The target is a death-on-curing family protein from Nostocales.

Target sequence: MNEPTWLTEQMVLAIHEDLISQYGGLSGVRDSPNLAASLARPRHRFSYQPEVSLLELAAAYGFALCKNHLFADGNKRTAFMAMYVFLGVNAYGFNAPEQEIVLVMESLASGEIDENALQVWLGKYAGQLL

Starting binder: MTLEEQLESTEAMIKDLWERLGKEKELVEEAAKVAKSKLEKERLEIMIGVVEFIEGVIERLYEKKAEIERRMAQ

Computed backbone of the complex, before any changes:
Amino acid sequence: MNEPTWLTEQMVLAIHEDLISQYGGLSGVRDSPNLAASLARPRHRFSYQPEVSLLELAAAYGFALCKNHLFADGNKRTAFMAMYVFLGVNAYGFNAPEQEIVLVMESLASGEIDENALQVWLGKYAGQLL
Amino acid sequence: MTLEEQLESTEAMIKDLWERLGKEKELVEEAAKVAKSKLEKERLEIMIGVVEFIEGVIERLYEKKAEIERRMAQ
């Protein structure tokens, strides 16, 4: 595939700040070096395997942002919204029932599902428009 | 972080989001030209939702910027 538009650290920080302002909690990055590493992971995967799907890259973002405890609060919500925005800026719509989103992100955080299962779930509700 | 550093960080986020918003609006415009099926129209509405989300984040970042600027003036 052509190289996707990547999330930047500034974009993810903006998403986090916005979610904290709306839903409460402590803002701030708990582990700044790990945030940078988490955002680099999908780019590294693309560099090794340019055929990688957009859904796999989105799942890589969601898994890293959810599992790595990068923020004081709001890690699950930030991870989901990052995937949503990443898909959107790359011409994929994503629409899942809210209750299912909460369950999936909780299961990802607890380890009940892995990155591959997250990717499969994204595929149920994601669709390329262009 | 100092107030100046907070302002710079907030401005960087706003700048990056404006650039992303422009790209996303272009994608929505292209999709609107070709969306015909119910599924395609539903996907278009979701993409419009991404635009609206980014616009909302930018709006709230401008409010944060103004608050920081008021604190710096005191």
């Amino acid at each position: 595939m052509n190289e996707p538009t990547w999330l930047t650290e500034q974009m993810v920080l903006a998403i986090h700040e916005d979610l904290i302002s709306q839903y409460g909690g402590l803002s701030g990055v708990r582990d700044s070096p790990n945030l940078a590493a988490s955002l680099a992971r999908p780019r590294h995967r693309f560099s090794y395997q340019p055929e990688v799907s957009l859904l796999e890259l989105a799942a890589a973002y969601g898994f890293a942002l959810c599992k790595n405890h990068l923020f004081a609060d709001g890690n699950k919500r930030t991870a989901f919204m990052a995937m949503y925005v990443f898909l959107g800026v790359n011409a994929y719509g994503f629409n899942a029932p809210e209750q299912e989103i909460v369950l999936v992100m909780e299961s990802l955080a607890s380890g009940e599902i892995d990155e591959n299962a997250l990717q499969v779930w994204l595929g149920k509700y994601a669709g390329q428009l262009l | 972080m100092t107030l100046e550093e907070q302002l710079e960080s907030t401005e960087a986020m706003i700048k990056d989001l404006w650039e992303r918003l422009g790209k996303e609006k272009e994608l929505v415009e292209e999709a609107a030209k070709v969306a015909k099926s119910k599924l395609e129209k539903e996907r278009l509405e979701i993409m419009i939702g991404v635009v609206e989300f980014i616009e909302g984040v930018i709006e709230r970042l401008y409010e944060k910027k103004a608050e920081i600027e008021r604190r710096m003036a005191q």

All structures and outcomes here were computed by a structure prediction model rather than measured, so real binding may differ.

The first mutant combined L17H and R60L. In the starting binder, the initial template, Leu17 on helix 1 rested against the target's Met11 and Ala14, while Arg60 on helix 2 formed a salt bridge with target Asp18 and touched Gln22. For this pair, predicted binding was lower. The model could not place the mutant reliably, but a polar ring on a greasy patch or the lost charge pair could each have hurt.

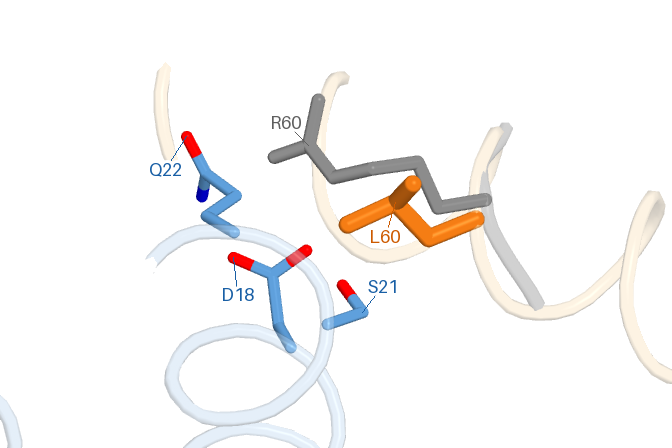
R60L, overlaid on the template's pose, with the old side chain gray, the new one orange and target Asp18, Ser21 and Gln22 blue. These views use one predicted model apiece and draw its polar contacts as dashes; the description keeps to bonds found in a majority of the models.

V50T altered a helix 2 valine that lay against the target's Tyr84 and Gly88, with a backbone hydrogen bond to Tyr84. The modelled interaction lost strength against the template. No dependable structure emerged, but threonine is nearly valine's shape, so the likely cost was a hydroxyl in a nonpolar spot.

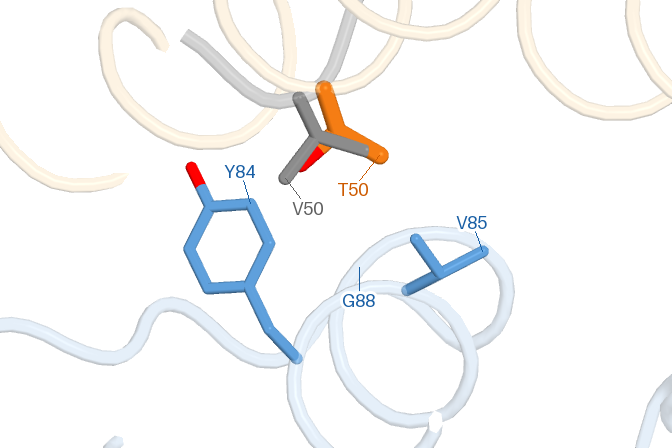
V50T beside target Tyr84, Val85 and Gly88.

L27F and L61F enlarged two leucines. The first touched the target's Val89, Ala91 and Leu130, and the second only grazed its Ala14. This mutant was predicted to be a weaker binder than the template. Its placement was uncertain, so crowding by either ring is only a guess.

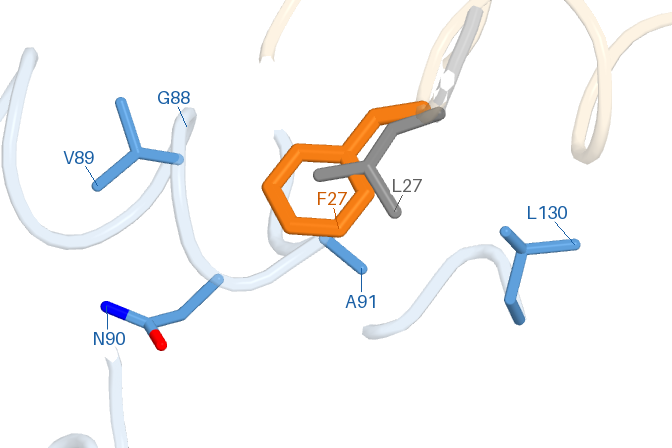
L27F, overlaid on the template's pose, near target Val89, Ala91 and Leu130.

L17I came with F53L. The binder's Leu17 sat on target Met11 and Ala14, and its Phe53 on target Met81 and Val85. In the model, the pair seemed unfavorable to binding. There was no trustworthy pose to explain why, though both swaps stayed hydrophobic, which points toward shape.

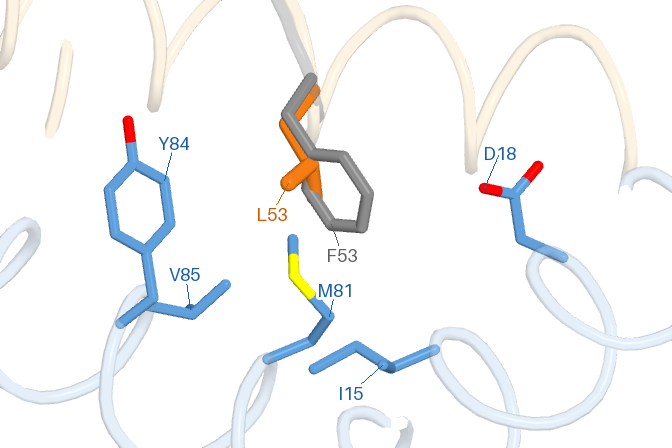
F53L among target Ile15, Met81, Tyr84 and Val85.

E24A removed a helix 1 glutamate that hydrogen-bonded to the backbone of target Val89. When the binder took it on, the result was a large improvement in predicted binding, and this mutant became the template. Ala24 hardly reached Val89, while the binder's Glu42 gained a hydrogen bond to target Asn95. Holding a charge against a largely nonpolar surface had probably cost more than the old hydrogen bond repaid.

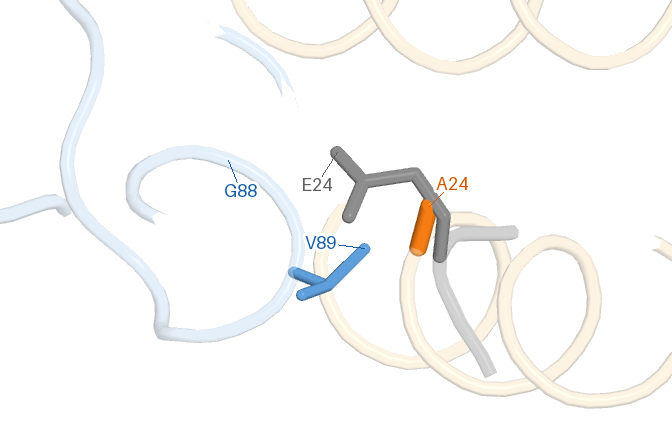
E24A next to target Gly88 and Val89.

F53I replaced a ring that now contacted the target's Ile15, Met81 and Val85. Carrying it, the binder was expected to attach far less firmly. Ile53 touched target Met81 and Tyr84 but neither Ile15 nor Val85, and the binder's Glu42 lost its new hydrogen bond. In this template, the shorter, branched side chain apparently could not cover the same patch.

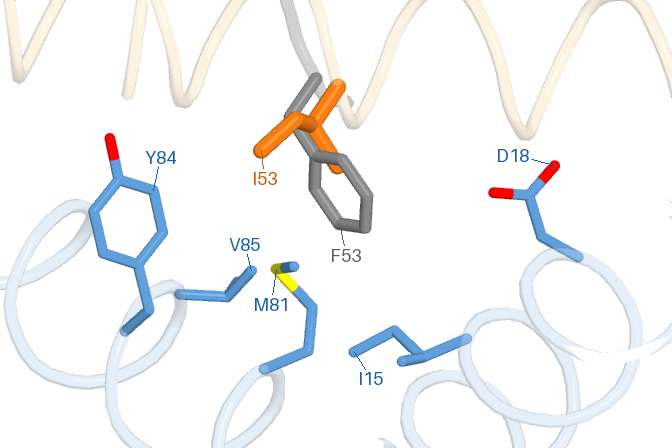
F53I with target Ile15, Met81, Tyr84 and Val85.

R20L and E30L removed two charges from helix 1. Arg20 had lain along the target's Thr5 and Met11 and hydrogen-bonded to the backbone of its Trp6, and Glu30 had touched target Leu130. Computed binding was much higher, and both mutations entered the template. Leu20 spanned target Met11 and Val89, Leu30 stayed on Leu130, and the binder's Lys23 picked up target Thr5. Leucine plausibly suited those hydrophobic neighbors better, though this mutant could not divide the credit.

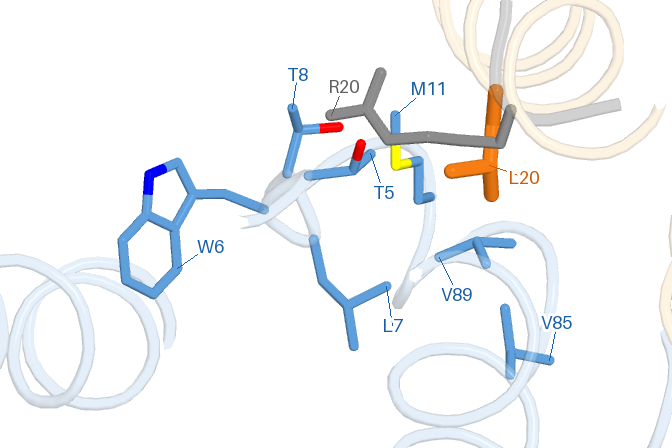
R20L amid target Thr5, Trp6, Met11 and Val89.

L17A and L30Y shrank the leucine on target Met11 and Ala14 and enlarged the one on target Leu130. The predicted interaction kept about the strength of the template, which stayed in place. Ala17 held only Met11, and Tyr30 still met Leu130. A large side chain at 17 thus looked dispensable here.

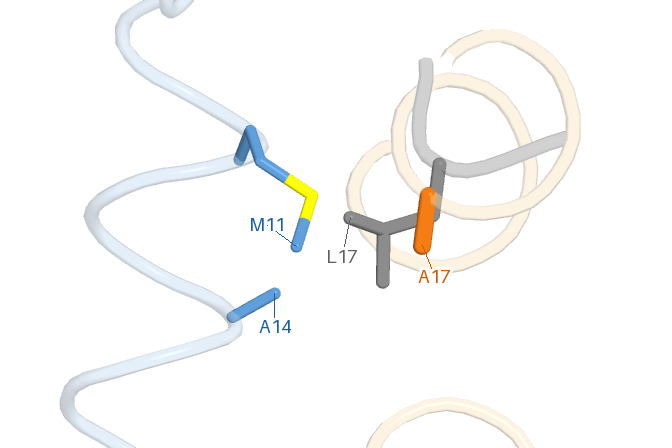
L17A facing target Met11 and Ala14.

Next came A31F and I46N. The binder's Ala31 adjoined target Leu129 and Leu130, and its Ile46 covered target Tyr84, Gly93, Phe94 and Asn95. The mutant was modelled as a roughly equally effective binder and was not kept. Phe31 touched both leucines, whereas Asn46 retained only Gly93 and Phe94. Position 46 may not have needed a hydrophobic residue, perhaps because a strand can offer polar backbone groups.

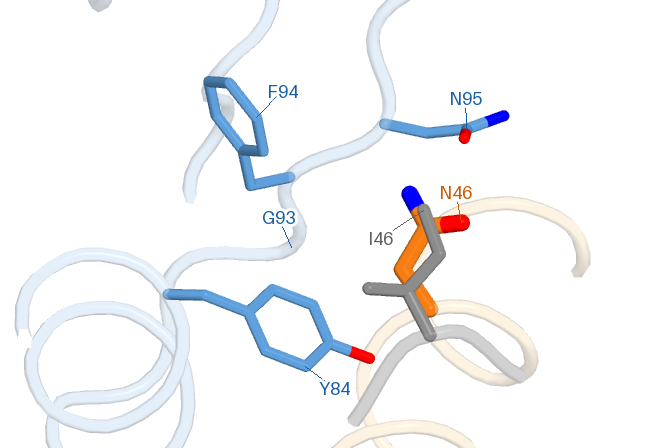
I46N alongside target Tyr84, Gly93, Phe94 and Asn95.

L20R and A31Q replaced the leucine between target Met11 and Val89 and the alanine by target Leu129 and Leu130. Placed in the template, they appeared strongly unfavorable to predicted binding. Arg20 regained its hydrogen bond to the target's Trp6 backbone but left Val89, and Gln31 reached only Leu129. This suggested that hydrophobic contact at 20 outweighed the hydrogen bond, although glutamine may have shared the blame.

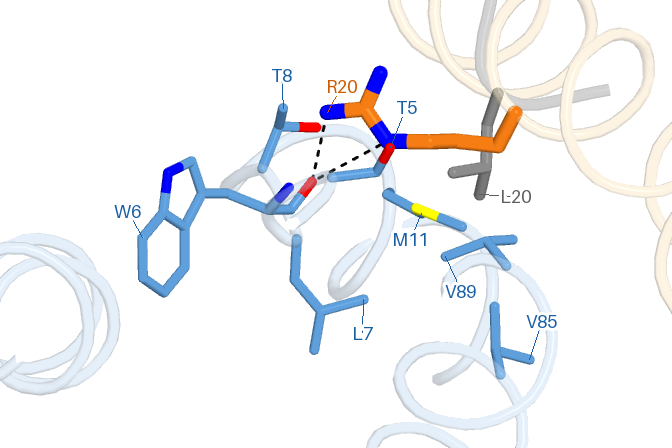
L20R near target Thr5, Trp6, Met11 and Val89.

A12S and R43H changed an alanine touching target Gln10 and an arginine lying across target Gly93 and Gly127. Taking them on brought essentially no change in computed binding, so the template stood. Ser12 kept Gln10, and His43 kept only Gly127, implying that arginine's full reach was not essential.

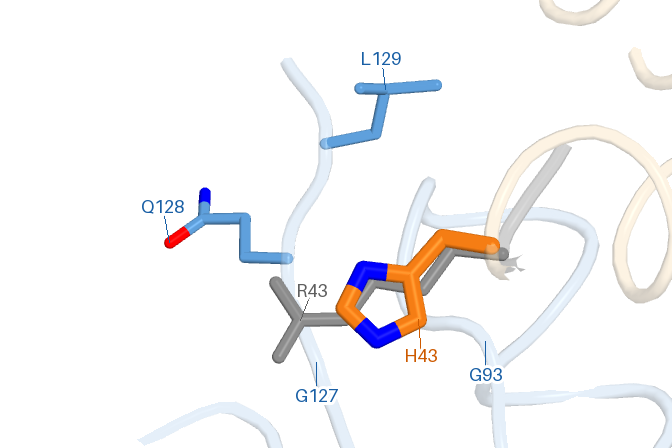
R43H by target Gly93, Gly127, Gln128 and Leu129.

L20V was paired with F53I. The binder's Leu20 contacted target Met11 and Val89, and its Phe53 target Ile15, Met81 and Val85. With both, the binder was expected to attach about as firmly, and neither was adopted. Val20 kept its partners and added target Thr5, while Ile53 touched only target Tyr84. The contacts did not explain why F53I, so costly alone in an earlier template, was tolerated here.

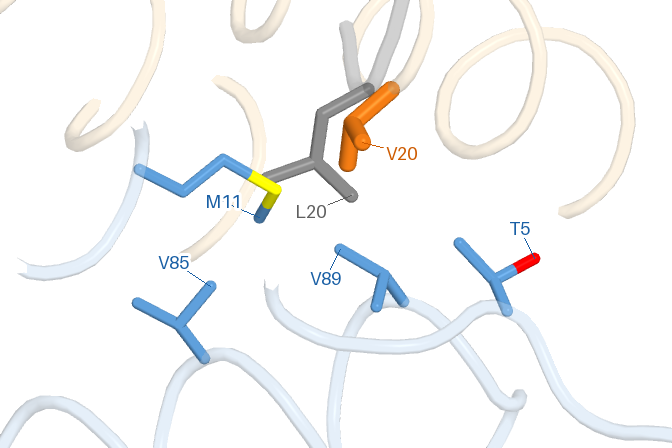
L20V among target Thr5, Met11, Val85 and Val89.

A12K and V34R put positive charges where alanine touched target Gln10 and valine skimmed target Leu130. Predicted binding was steady, leaving the template unchanged. Lys12 still met Gln10 and Arg34 remained at the fringe, where both charges could probably stay in water.

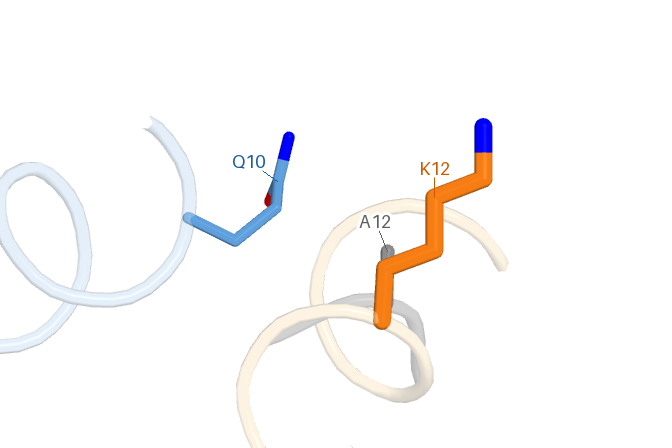
A12K beside target Gln10.

D16E lengthened an aspartate that hydrogen-bonded to the target's Thr8 and touched its Gln10 and Met11. The modelled interaction held its strength, and the template kept Asp16. Glutamate made the same contacts, so the site seemed to have room for the extra carbon.

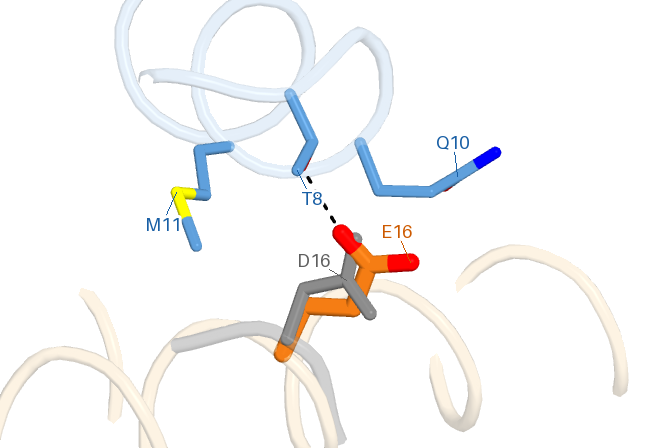
D16E with target Thr8, Gln10 and Met11.

A31L enlarged the alanine next to target Leu129 and Leu130. This mutant was predicted to bind about as well as the template and was set aside. Leu31 met the same two leucines, which end the target chain and may be too mobile to reward added bulk.

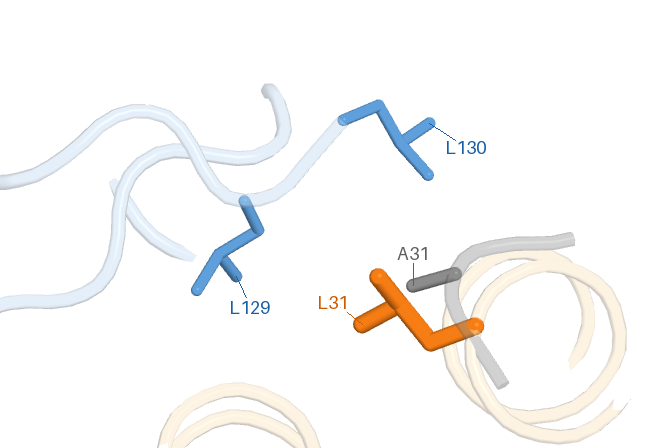
A31L against target Leu129 and Leu130.

V57K and R60Y changed a valine resting on target Ala14 and Asp18 and the arginine that paired with that aspartate. In the model, they seemed highly unfavorable to binding. Lys57 took over the salt bridge but lost Ala14, and Tyr60 lay over target Glu17, Asp18 and Ser21. A relocated charge pair was apparently no substitute for the original arrangement, though either mutation could have been responsible.

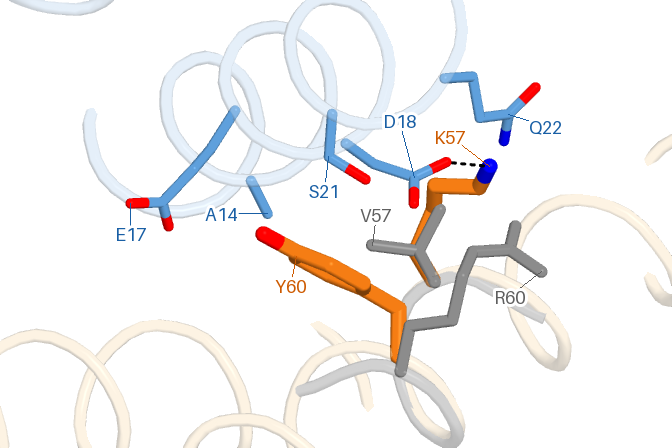
V57K and R60Y opposite target Ala14, Glu17, Asp18 and Ser21.

M13H and F53V replaced a methionine stretched over target Leu13, Ala14 and Glu17 and the ring on target Ile15, Met81 and Val85. The result of taking them on was a large loss of predicted binding. His13 touched only target Gln10, and Val53 only Met81. Thinning the hydrophobic contact on both helices at once was the likely cause.

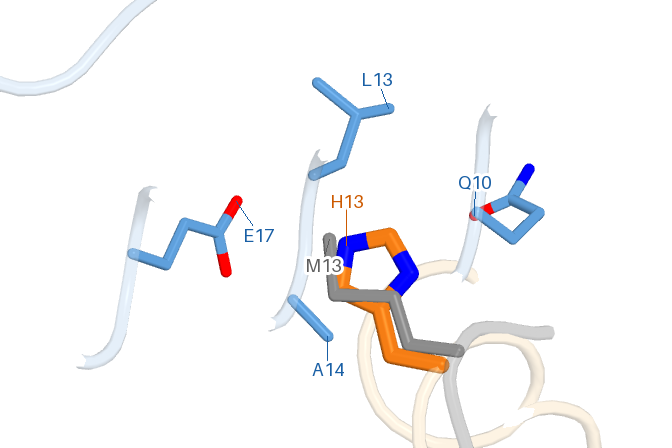
M13H near target Gln10, Leu13, Ala14 and Glu17.

K23I and L30D altered the lysine on target Thr5 and the leucine on target Leu130. Carrying them, the binder was expected to hold on with similar firmness, and the template was retained. Ile23 still touched Thr5, while Asp30 scarcely reached Leu130. Tolerance of an acid at 30 hinted that R20L had mattered more than E30L.

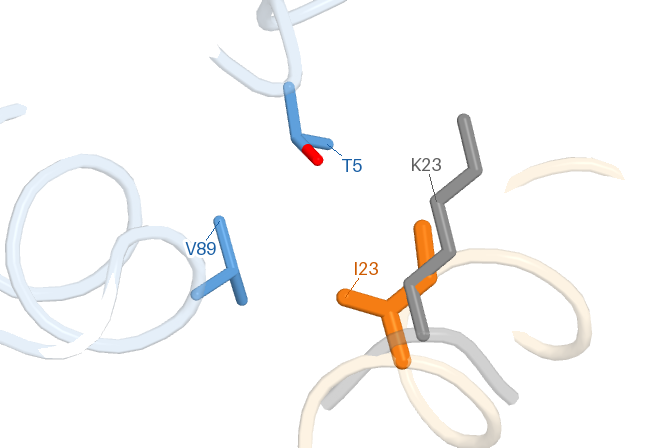
K23I with target Thr5 and Val89.

I46S and F53Y changed the isoleucine on target Tyr84, Gly93, Phe94 and Asn95 and the phenylalanine on target Ile15, Met81 and Val85. For this pair, predicted binding was higher, and the mutant became the template. Ser46 touched Gly93 and hydrogen-bonded to the backbone of Phe94, Tyr53 stayed on Met81 and Val85, and the binder's Glu42 gained a backbone hydrogen bond with target Asn95. A small hydroxyl may have suited the target's strand while the ring preserved hydrophobic contact, but neither mutation was tried alone.

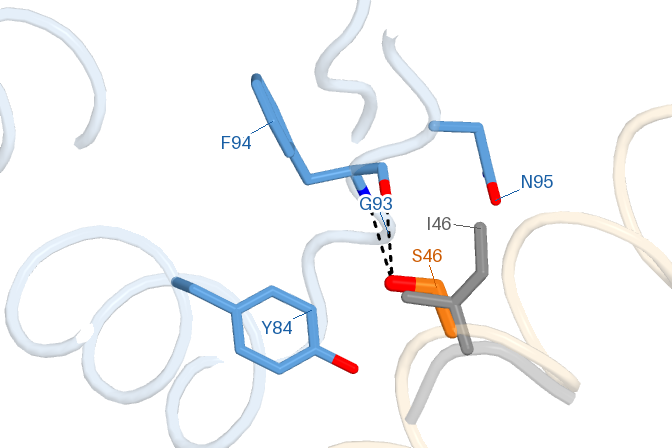
I46S alongside target Tyr84, Gly93, Phe94 and Asn95.

That mutant was the best overall. It carried R20L, E24A, E30L, I46S and F53Y, and was predicted to bind far better than the starting binder.

Final binder: MTLEEQLESTEAMIKDLWELLGKAKELVELAAKVAKSKLEKERLESMIGVVEYIEGVIERLYEKKAEIERRMAQ

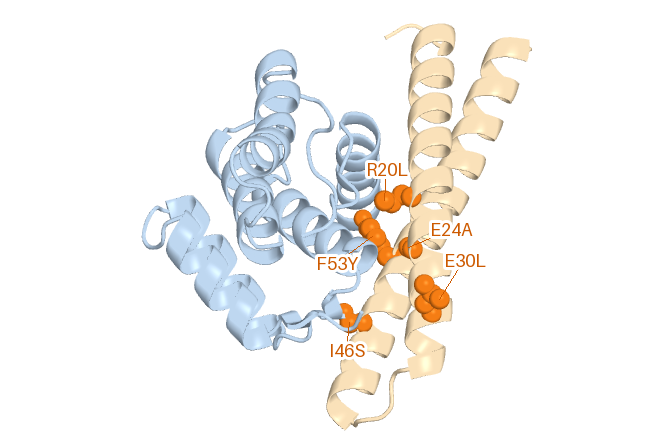
The whole final complex, with the target pale blue, the binder pale orange and side chains that differ from the start as orange spheres.

For this target, the predictions favor a hydrophobic core with polar contacts around it. On the binder's first helix, that means methionine at 13 over target Leu13 and Ala14, an aliphatic residue at 20 between target Met11 and Val89, and alanine rather than glutamate at 24, the clearest gain from a single mutation. On the second, they favor valine at 50 and generally an aromatic ring at 53, facing the target helix that bears Met81, Tyr84 and Val85. The best design also placed serine at 46 against the target's Phe94 backbone, and kept valine at 57 beside the salt bridges from binder Arg60 and Lys64 to target Asp18 and Glu17.

Binder positions 12, 23, 30 and 34 looked permissive, and extra hydrophobic bulk at 31 bought nothing. The predictions argue against threonine at 50 and, in most settings tried, a smaller aliphatic residue at 53. On the evidence of paired mutations, they also discourage histidine at 13 or 17, arginine at 20, and giving up Arg60's salt bridge to target Asp18.